Target, an archaeal DUF47 family protein or one domain of it: MLSAEDSLDQLNDEIREVERNGDDVAIRVKRDITGGAISSNLMENLVTVTETFDDIIDKAYFISRELRRMNLYHRERNDTAIDLIGSSYEIFSRMLDLIKEALSYVKRMLKASDIDIMRGIREDIEVLEEKGDELKDDLIDEIYRVADSISYLVFTHLTGVVHKIDDMLDGCEDISDLVLTINLSLTK

Starting design, a 65-residue minibinder: MKKELKEFKKASKEVKKEIDDIFDDDDDDEYDKYEKYYKAELAAAILAVEILLFLFRAFKDYKKN

Modelled complex:
Amino acid sequence: MLSAEDSLDQLNDEIREVERNGDDVAIRVKRDITGGAISSNLMENLVTVTETFDDIIDKAYFISRELRRMNLYHRERNDTAIDLIGSSYEIFSRMLDLIKEALSYVKRMLKASDIDIMRGIREDIEVLEEKGDELKDDLIDEIYRVADSISYLVFTHLTGVVHKIDDMLDGCEDISDLVLTINLSLTK
Amino acid sequence: MKKELKEFKKASKEVKKEIDDIFDDDDDDEYDKYEKYYKAELAAAILAVEILLFLFRAFKDYKKN
């Protein structure tokens, strides 16, 4: 098993490469869109999907860097903070599982030919977003409940990360709305 | 943790192969073009999420020790 520190550097480099590849795809999409005879509304929606995917990946890269900095330069010794960090990372994992499920649903939307199936999948993604928002709100309440017992560094780390993860899940919902809109435009 | 690492490595390899296949495909119908772009970005997003899942699970256990 890789040590946590070895995995951190290796996987931080891997997310950086994923983010760079996402940027490259976005450039190709924008070039092809602007070179085609596409209506301005369809063009705008296609570009927005591309940018939203890139934003999700960029936020993941931000989070990986945040986790790297916290673990390379800080050794937490406060028992309340250690417990909060552990329980917060558990919540982050649960929210990321929701994002993975949402992305799997987007994959199904891309393959679907039936608009009613697409609408049903969109509703399922909305449920995942609602679950993620509840997890975030509950965690933020807990962080505030013990705020006097933790450092500003820990508070900023945990709140910053949970908001970024929530933004990623919101991005999945936005993509699902756009995919539905684009498919309606193409089928006329 | 060993289960999560195995699942991550398998998912990572499959995603990287899918991305490589997308860019090697010369079939360039207009419908296939948009599908290919979104498949590539989706695969990248899934990989990024898998990496974060592994990291937080690993560091949850590390911090408790």

The site was largely helical. The binder's second helix lay along a hydrophobic stretch that included target L11, I15, F53, L67, L96 and L103, bordered by charged residues such as R28, D32, D97 and K100. Its first helix made sparser contacts. All structures and all effects on binding were computed, not measured. Substitutions below always refer to the binder.

## Mutant 1: L5P and L52F

L5, in the first helix, grazed target L2, while L52, in the second, sat among target I15, A60, I63, S64, L96 and M168. Predicted binding was far weaker than for the starting design. No reliable pose emerged, so the cause is uncertain: proline may have disrupted the helix, or phenylalanine overfilled the pocket.

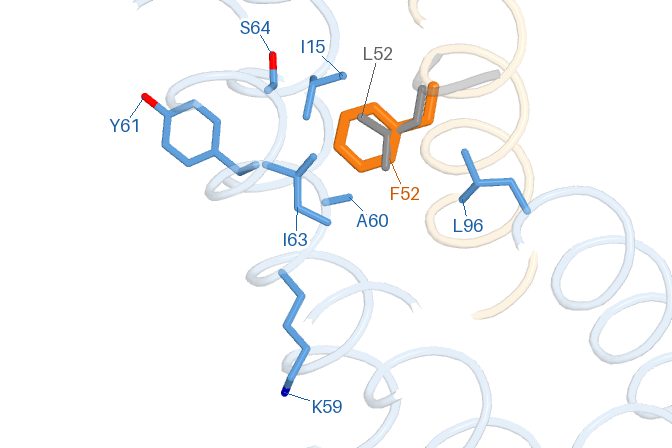
L52F beside target I15, A60, I63, S64 and L96, with the old side chain gray, the new one orange and target residues blue. These views use one predicted model apiece and draw its polar contacts as dashes; the text goes by what most predictions agree on, which may be fewer bonds.

## Mutant 2: Y38L, L47R and F56D

Along the second helix, Y38 touched target L46, V49 and L110, L47 met V18, and F56 nestled among I63, L67, Y89, F92 and L96. Our model suggested that these substitutions hindered recognition. L38 lost a hydrogen bond, R47 scarcely reached target V18, and D56 only hydrogen-bonded to target S93. Trading hydrophobic contacts for charges was the likely cost.

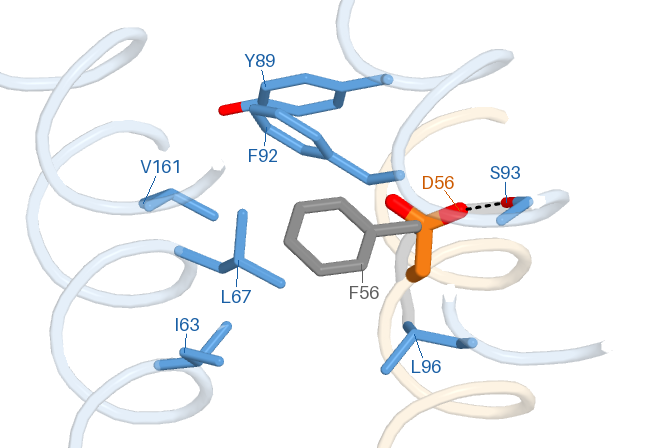
F56D among target I63, L67, Y89, F92, S93 and L96.

## Mutant 3: K16Q and Y37E

K16 formed a salt bridge with target E14, and Y37 rested against target R28, V29 and D32. Relative to the best design so far, the predicted association was about the same. Q16 found no stable partner, but E37 paired with target R28, perhaps offsetting the loss.

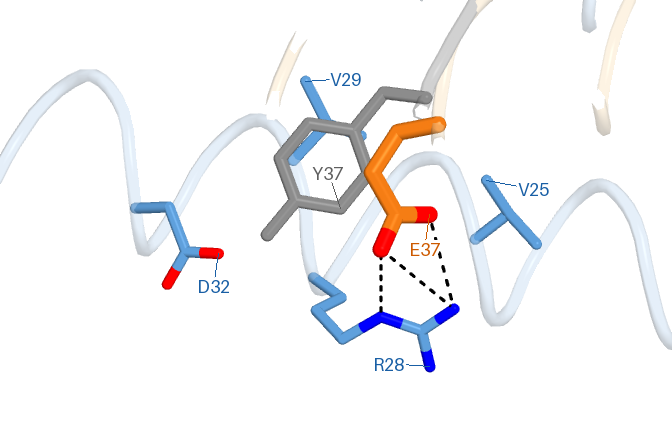
Y37E near target V25, R28, V29 and D32.

## Mutant 4: L42M and Y62M

L42 contacted target F53, L103 and K107, and Y62, in the terminal loop, touched target A4. Computed binding was essentially unchanged. The methionines kept these partners except L103, suggesting that another sizeable nonpolar side chain could serve.

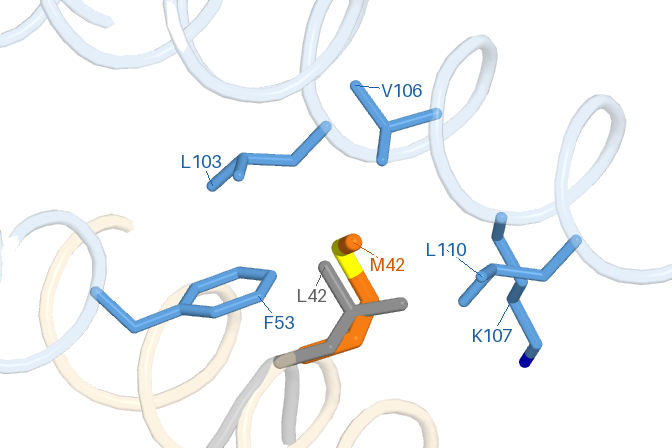
L42M beside target F53, L103 and K107.

## Mutant 5: S12K, V49A and E50F

S12 hydrogen-bonded to target E14, V49 lay against target L96 and K100, and E50 formed a salt bridge with K100. The model indicated that recognition was greatly hindered. K12 paired with target E14 and F50 leaned on K100, but A49 hardly reached its neighbours. Lost packing at 49 may have mattered, though no mutant isolated it.

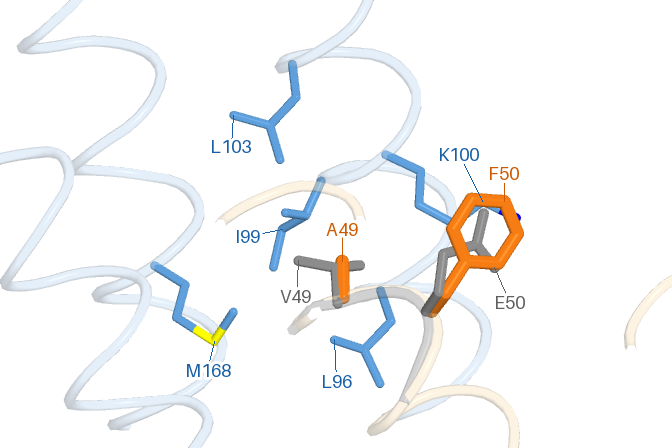
V49A and E50F near target L96, I99 and K100.

## Mutant 6: A44L and A48I

Both alanines, midway along the second helix, only brushed the surface around target V18. Against the best design so far, enlarging them left the predicted association much as it was. L44 reached target V18 and N21, and I48 met I15, V18 and A60. Polar contacts lost elsewhere may have cancelled the added packing.

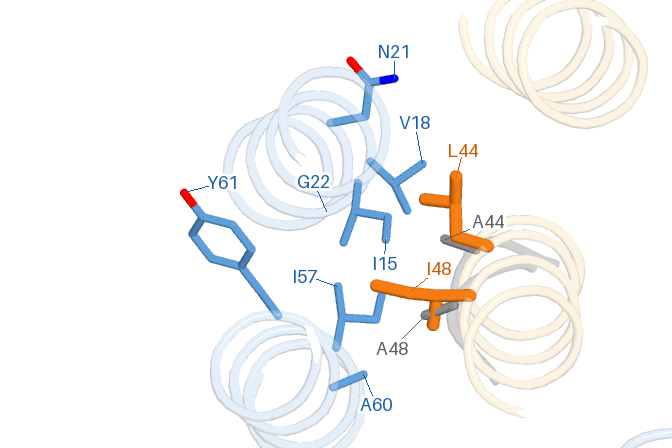
A48I and A44L beside target I15, V18, N21 and A60.

## Mutant 7: A45E and K60L

A45 touched target I57 and L103, while K60, in the terminal loop, formed a salt bridge with target E90. Binding was computed to be weaker. The pose shifted, L60 moved against target Y89, F92 and S93, and E45 approached target D54. Repulsion between the acids and the lost bridge were both plausible causes.

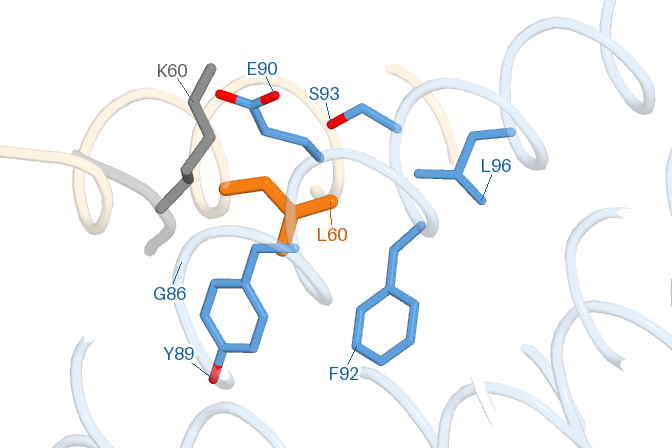
K60L near target Y89, E90, F92 and S93.

## Mutant 8: F23L and E41L

F23, in the first helix, touched target V25 and R28; E41, in the second, lay against target V25, T50 and F53. Our model suggested enhanced recognition, and both substitutions were carried forward. L23 gained a backbone hydrogen bond with target R28, and L41 added G22 to the existing contacts. Leucine probably suited this mostly nonpolar patch better than a carboxylate, although the substitutions were not tested separately.

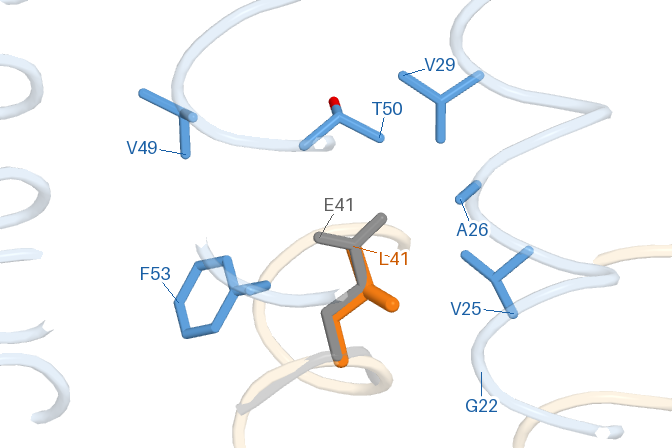
E41L among target G22, V25, T50 and F53.

## Mutant 9: Y34I, Y38I and F54V

Y34 covered target V29, I33, I38 and L46, Y38 hydrogen-bonded to target L46 and T50, and F54 touched target L11. Relative to the new best design, the predicted association changed little. All three smaller side chains lost contacts, so these aromatic rings appeared dispensable.

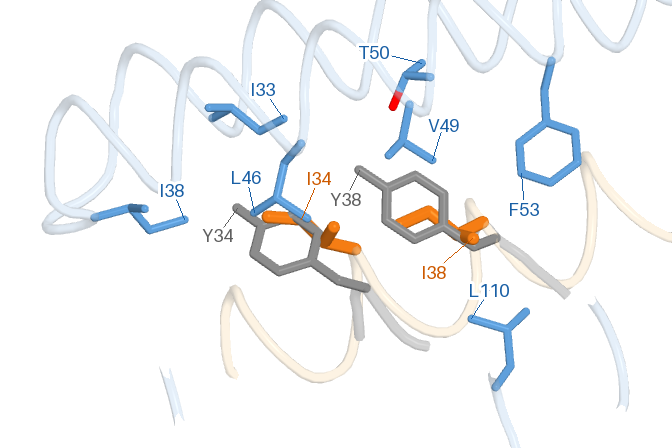
Y38I and Y34I near target I33, L46, V49 and T50.

## Mutant 10: L23I and L53Q

L23 contacted target R28, and L53 lay against target S93, L96 and D97. Computed binding stayed about level. I23 lost the backbone hydrogen bond, while Q53 hydrogen-bonded to target S93, D97 and K100. This polar rim apparently accommodated an amide as readily as a leucine.

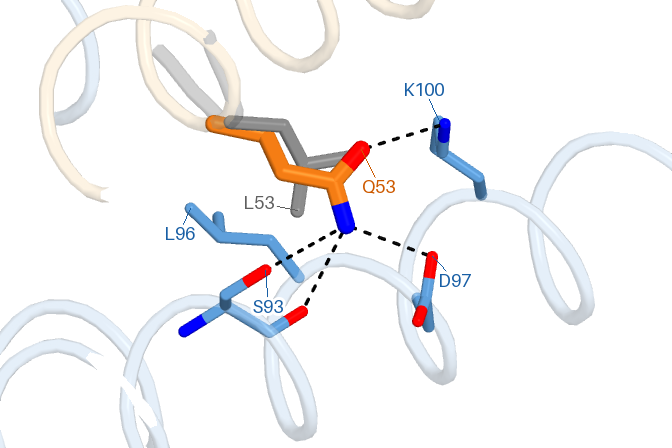
L53Q beside target S93, L96, D97 and K100.

## Mutant 11: K9R and E30V

K9 hydrogen-bonded to target Q10 and touched E14, while E30 met target I38. The model suggested little effect on recognition. R9 added a salt bridge to target E14 and V30 had no lasting contact, implying minor or offsetting contributions.

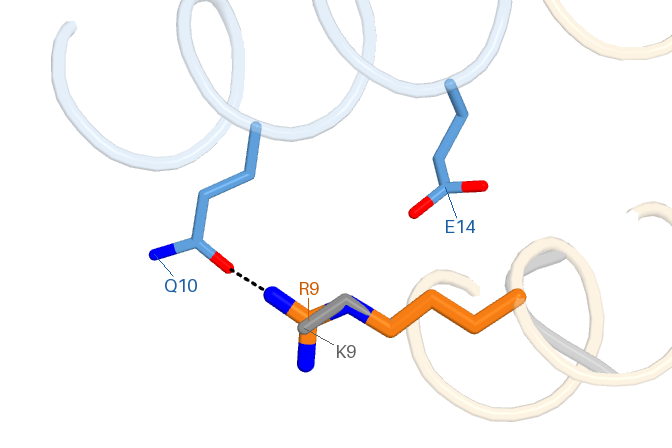
K9R beside target Q10 and E14.

## Mutant 12: Y38L, I46L and Y62K

Y38 contacted target L46, V49, T50 and F53, I46 touched target L103, and Y62 skimmed target R75. Compared with the best design so far, the predicted association was similar. L38 lost its hydrogen bonds but retained hydrophobic contacts, binder L46 added target K100, and K62 hydrogen-bonded to target N71. This tolerance pointed to L47R or F56D as the trouble in mutant 2.

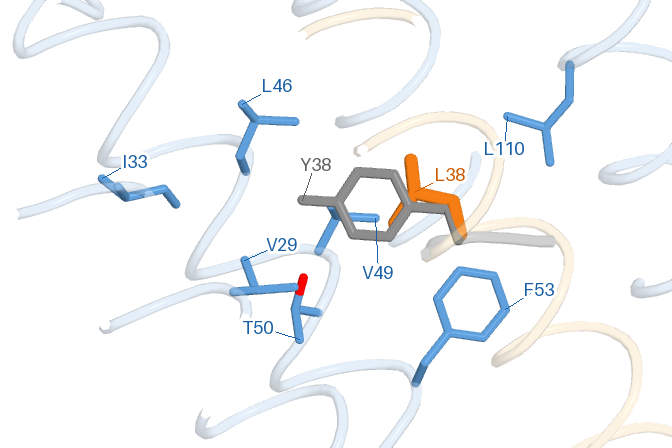
Y38L near target L46, V49, T50, F53 and L110.

## Mutant 13: E35M and E50K

E35 scarcely met target L110, and E50 paired with target K100. Predicted binding was roughly unchanged. M35 remained marginal, and K50 still lay against target K100 despite the charge reversal, suggesting that this salt bridge contributed little.

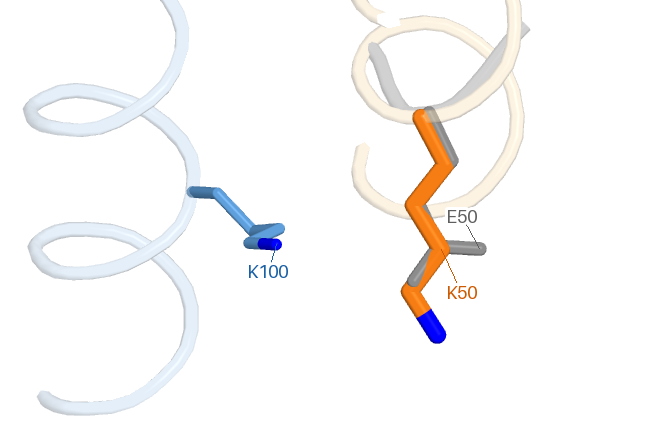
E50K beside target K100.

## Mutant 14: L23I, L41K and L42S

L23 touched target R28, while L41 and L42 flanked target F53. Our model suggested that recognition was hindered. I23 moved to target V25, K41 paired with D54 but left V25 and T50, and S42 lost L103 and V106. Since L23I had been tolerated before, lost hydrophobic packing at 41 or 42 was the likelier cause.

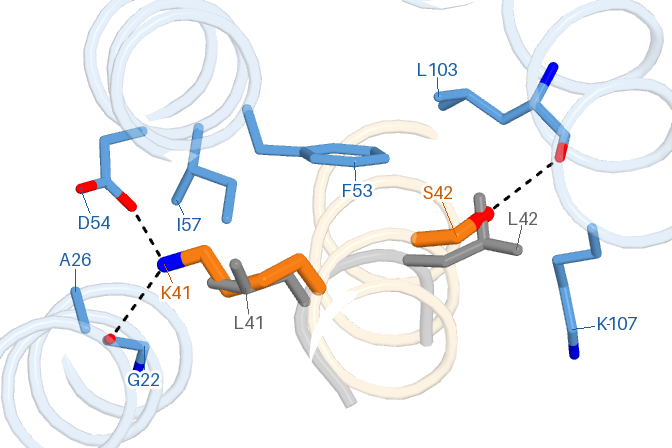
L41K and L42S around target G22, F53, D54, L103 and K107.

## Mutant 15: M1V and A44L

The terminal M1 touched target S7, and A44 grazed target V18 and I57. Relative to the best design so far, the predicted association hardly moved. V1 drew back from target S7, while L44 again reached V18 and N21, with no evident net benefit.

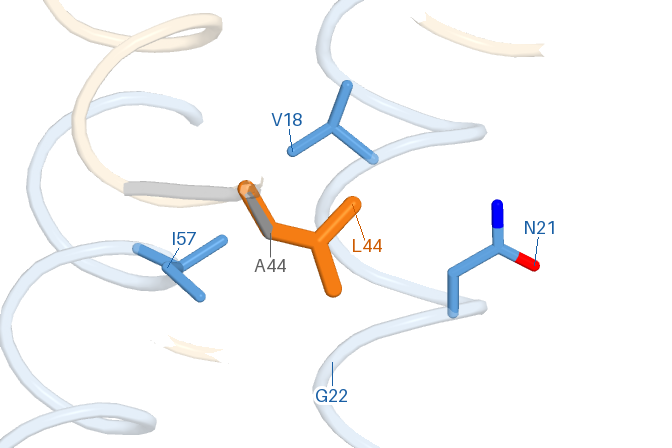
A44L near target V18, N21 and G22.

## Mutant 16: Y34I, A44M and L55M

Y34 lay against target V29, I33, I38 and L46, A44 skimmed target V18 and I57, and L55 touched target L8, L11 and L67. Computed binding improved, and all three substitutions were carried forward. I34 reached target L186, M44 spanned V18, N21 and G22, and M55 exchanged L8 for S64. Flexible methionines may have fitted the surface more closely, but no single substitution could be credited.

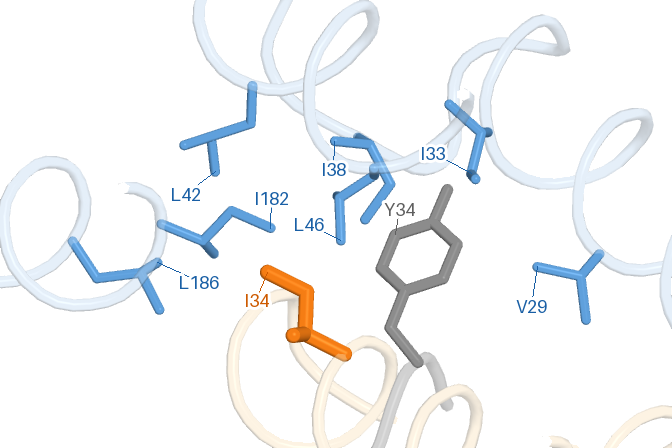
Y34I among target I33, I38, L46 and L186.

## Mutant 17: Y37E, F59E and K60Q

Y37 covered target V29, D32, I33 and I38, F59 touched target A4 and L8, and K60 lightly met target G86, Y89 and E90. The model indicated poorer recognition. E37 approached the like charge of target D32, E59 lay against L8, L67 and Y89 while hydrogen-bonding to N71, and Q60 bonded to S93. Y37E had been tolerated in an earlier background, making the charge at 59 a plausible suspect.

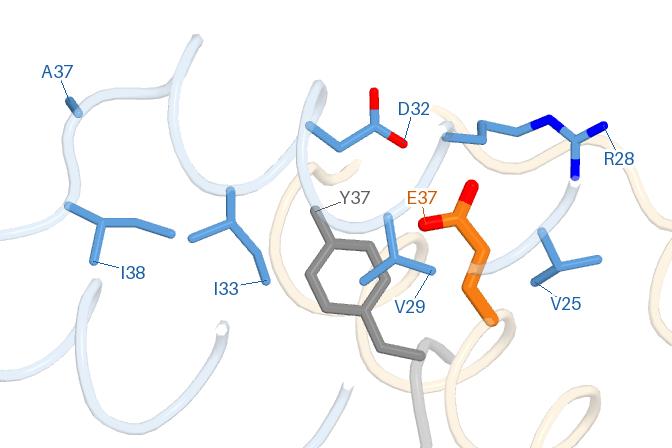
Y37E near target R28, V29, D32, I33 and I38.

## Mutant 18: I19Y, E50N and F59E

I19 touched target V25, E50 lay against target K100, and F59 contacted target A4 and L8. Relative to the best design so far, the predicted association weakened. Y19 added target N21, N50 withdrew from K100, and E59 took the same partners as before. This recurrence suggested, without proving, that a carboxylate fitted poorly among the target's leucines.

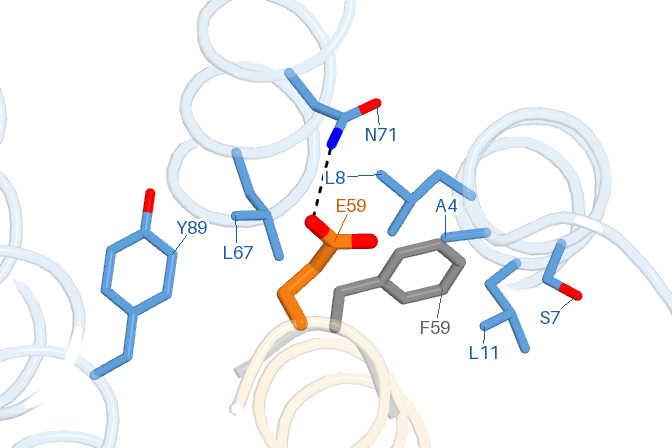
F59E among target A4, L8, L67, N71 and Y89.

## The resulting design and the target's preferences

The best design overall was mutant 16: MKKELKEFKKASKEVKKEIDDILDDDDDDEYDKIEKYYKALLAMAILAVEILLFMFRAFKDYKKN

It carried F23L, Y34I, E41L, A44M and L55M, had a confidently modelled interface, and was predicted to bind better than the starting design.

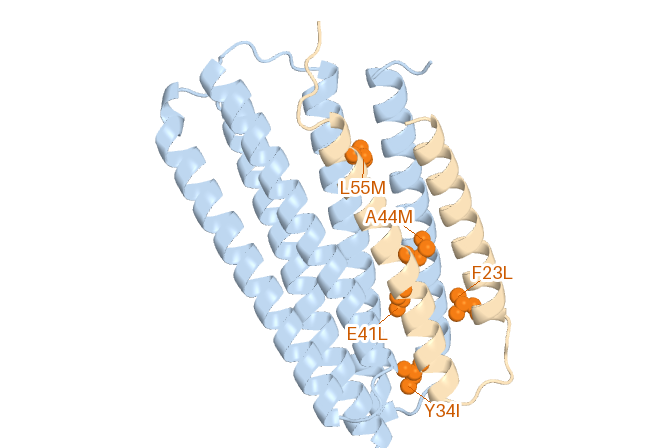
The final complex, with the target pale blue, the binder pale orange and side chains differing from the start as orange spheres.

The predictions favored a continuous hydrophobic face on the binder's second helix, although every inference rested on combined substitutions. That face comprised leucine at 41 and leucine or methionine at 42 around target F53, valine at 49 near target I99 and K100, leucine at 52 against target A60, I63 and L96, and phenylalanine at 56 and 59 near target L67 and L8, respectively. Methionines at 44 and 55 accompanied a predicted gain. Positions 34 and 38 accepted aliphatic side chains in place of tyrosine, and 53 accepted glutamine, while added salt bridges at the rim brought no clear benefit.

The predictions argued against charges at 41, 45, 47, 56 and 59, smaller side chains at 42 and 49, and helical proline combined with extra bulk at 52.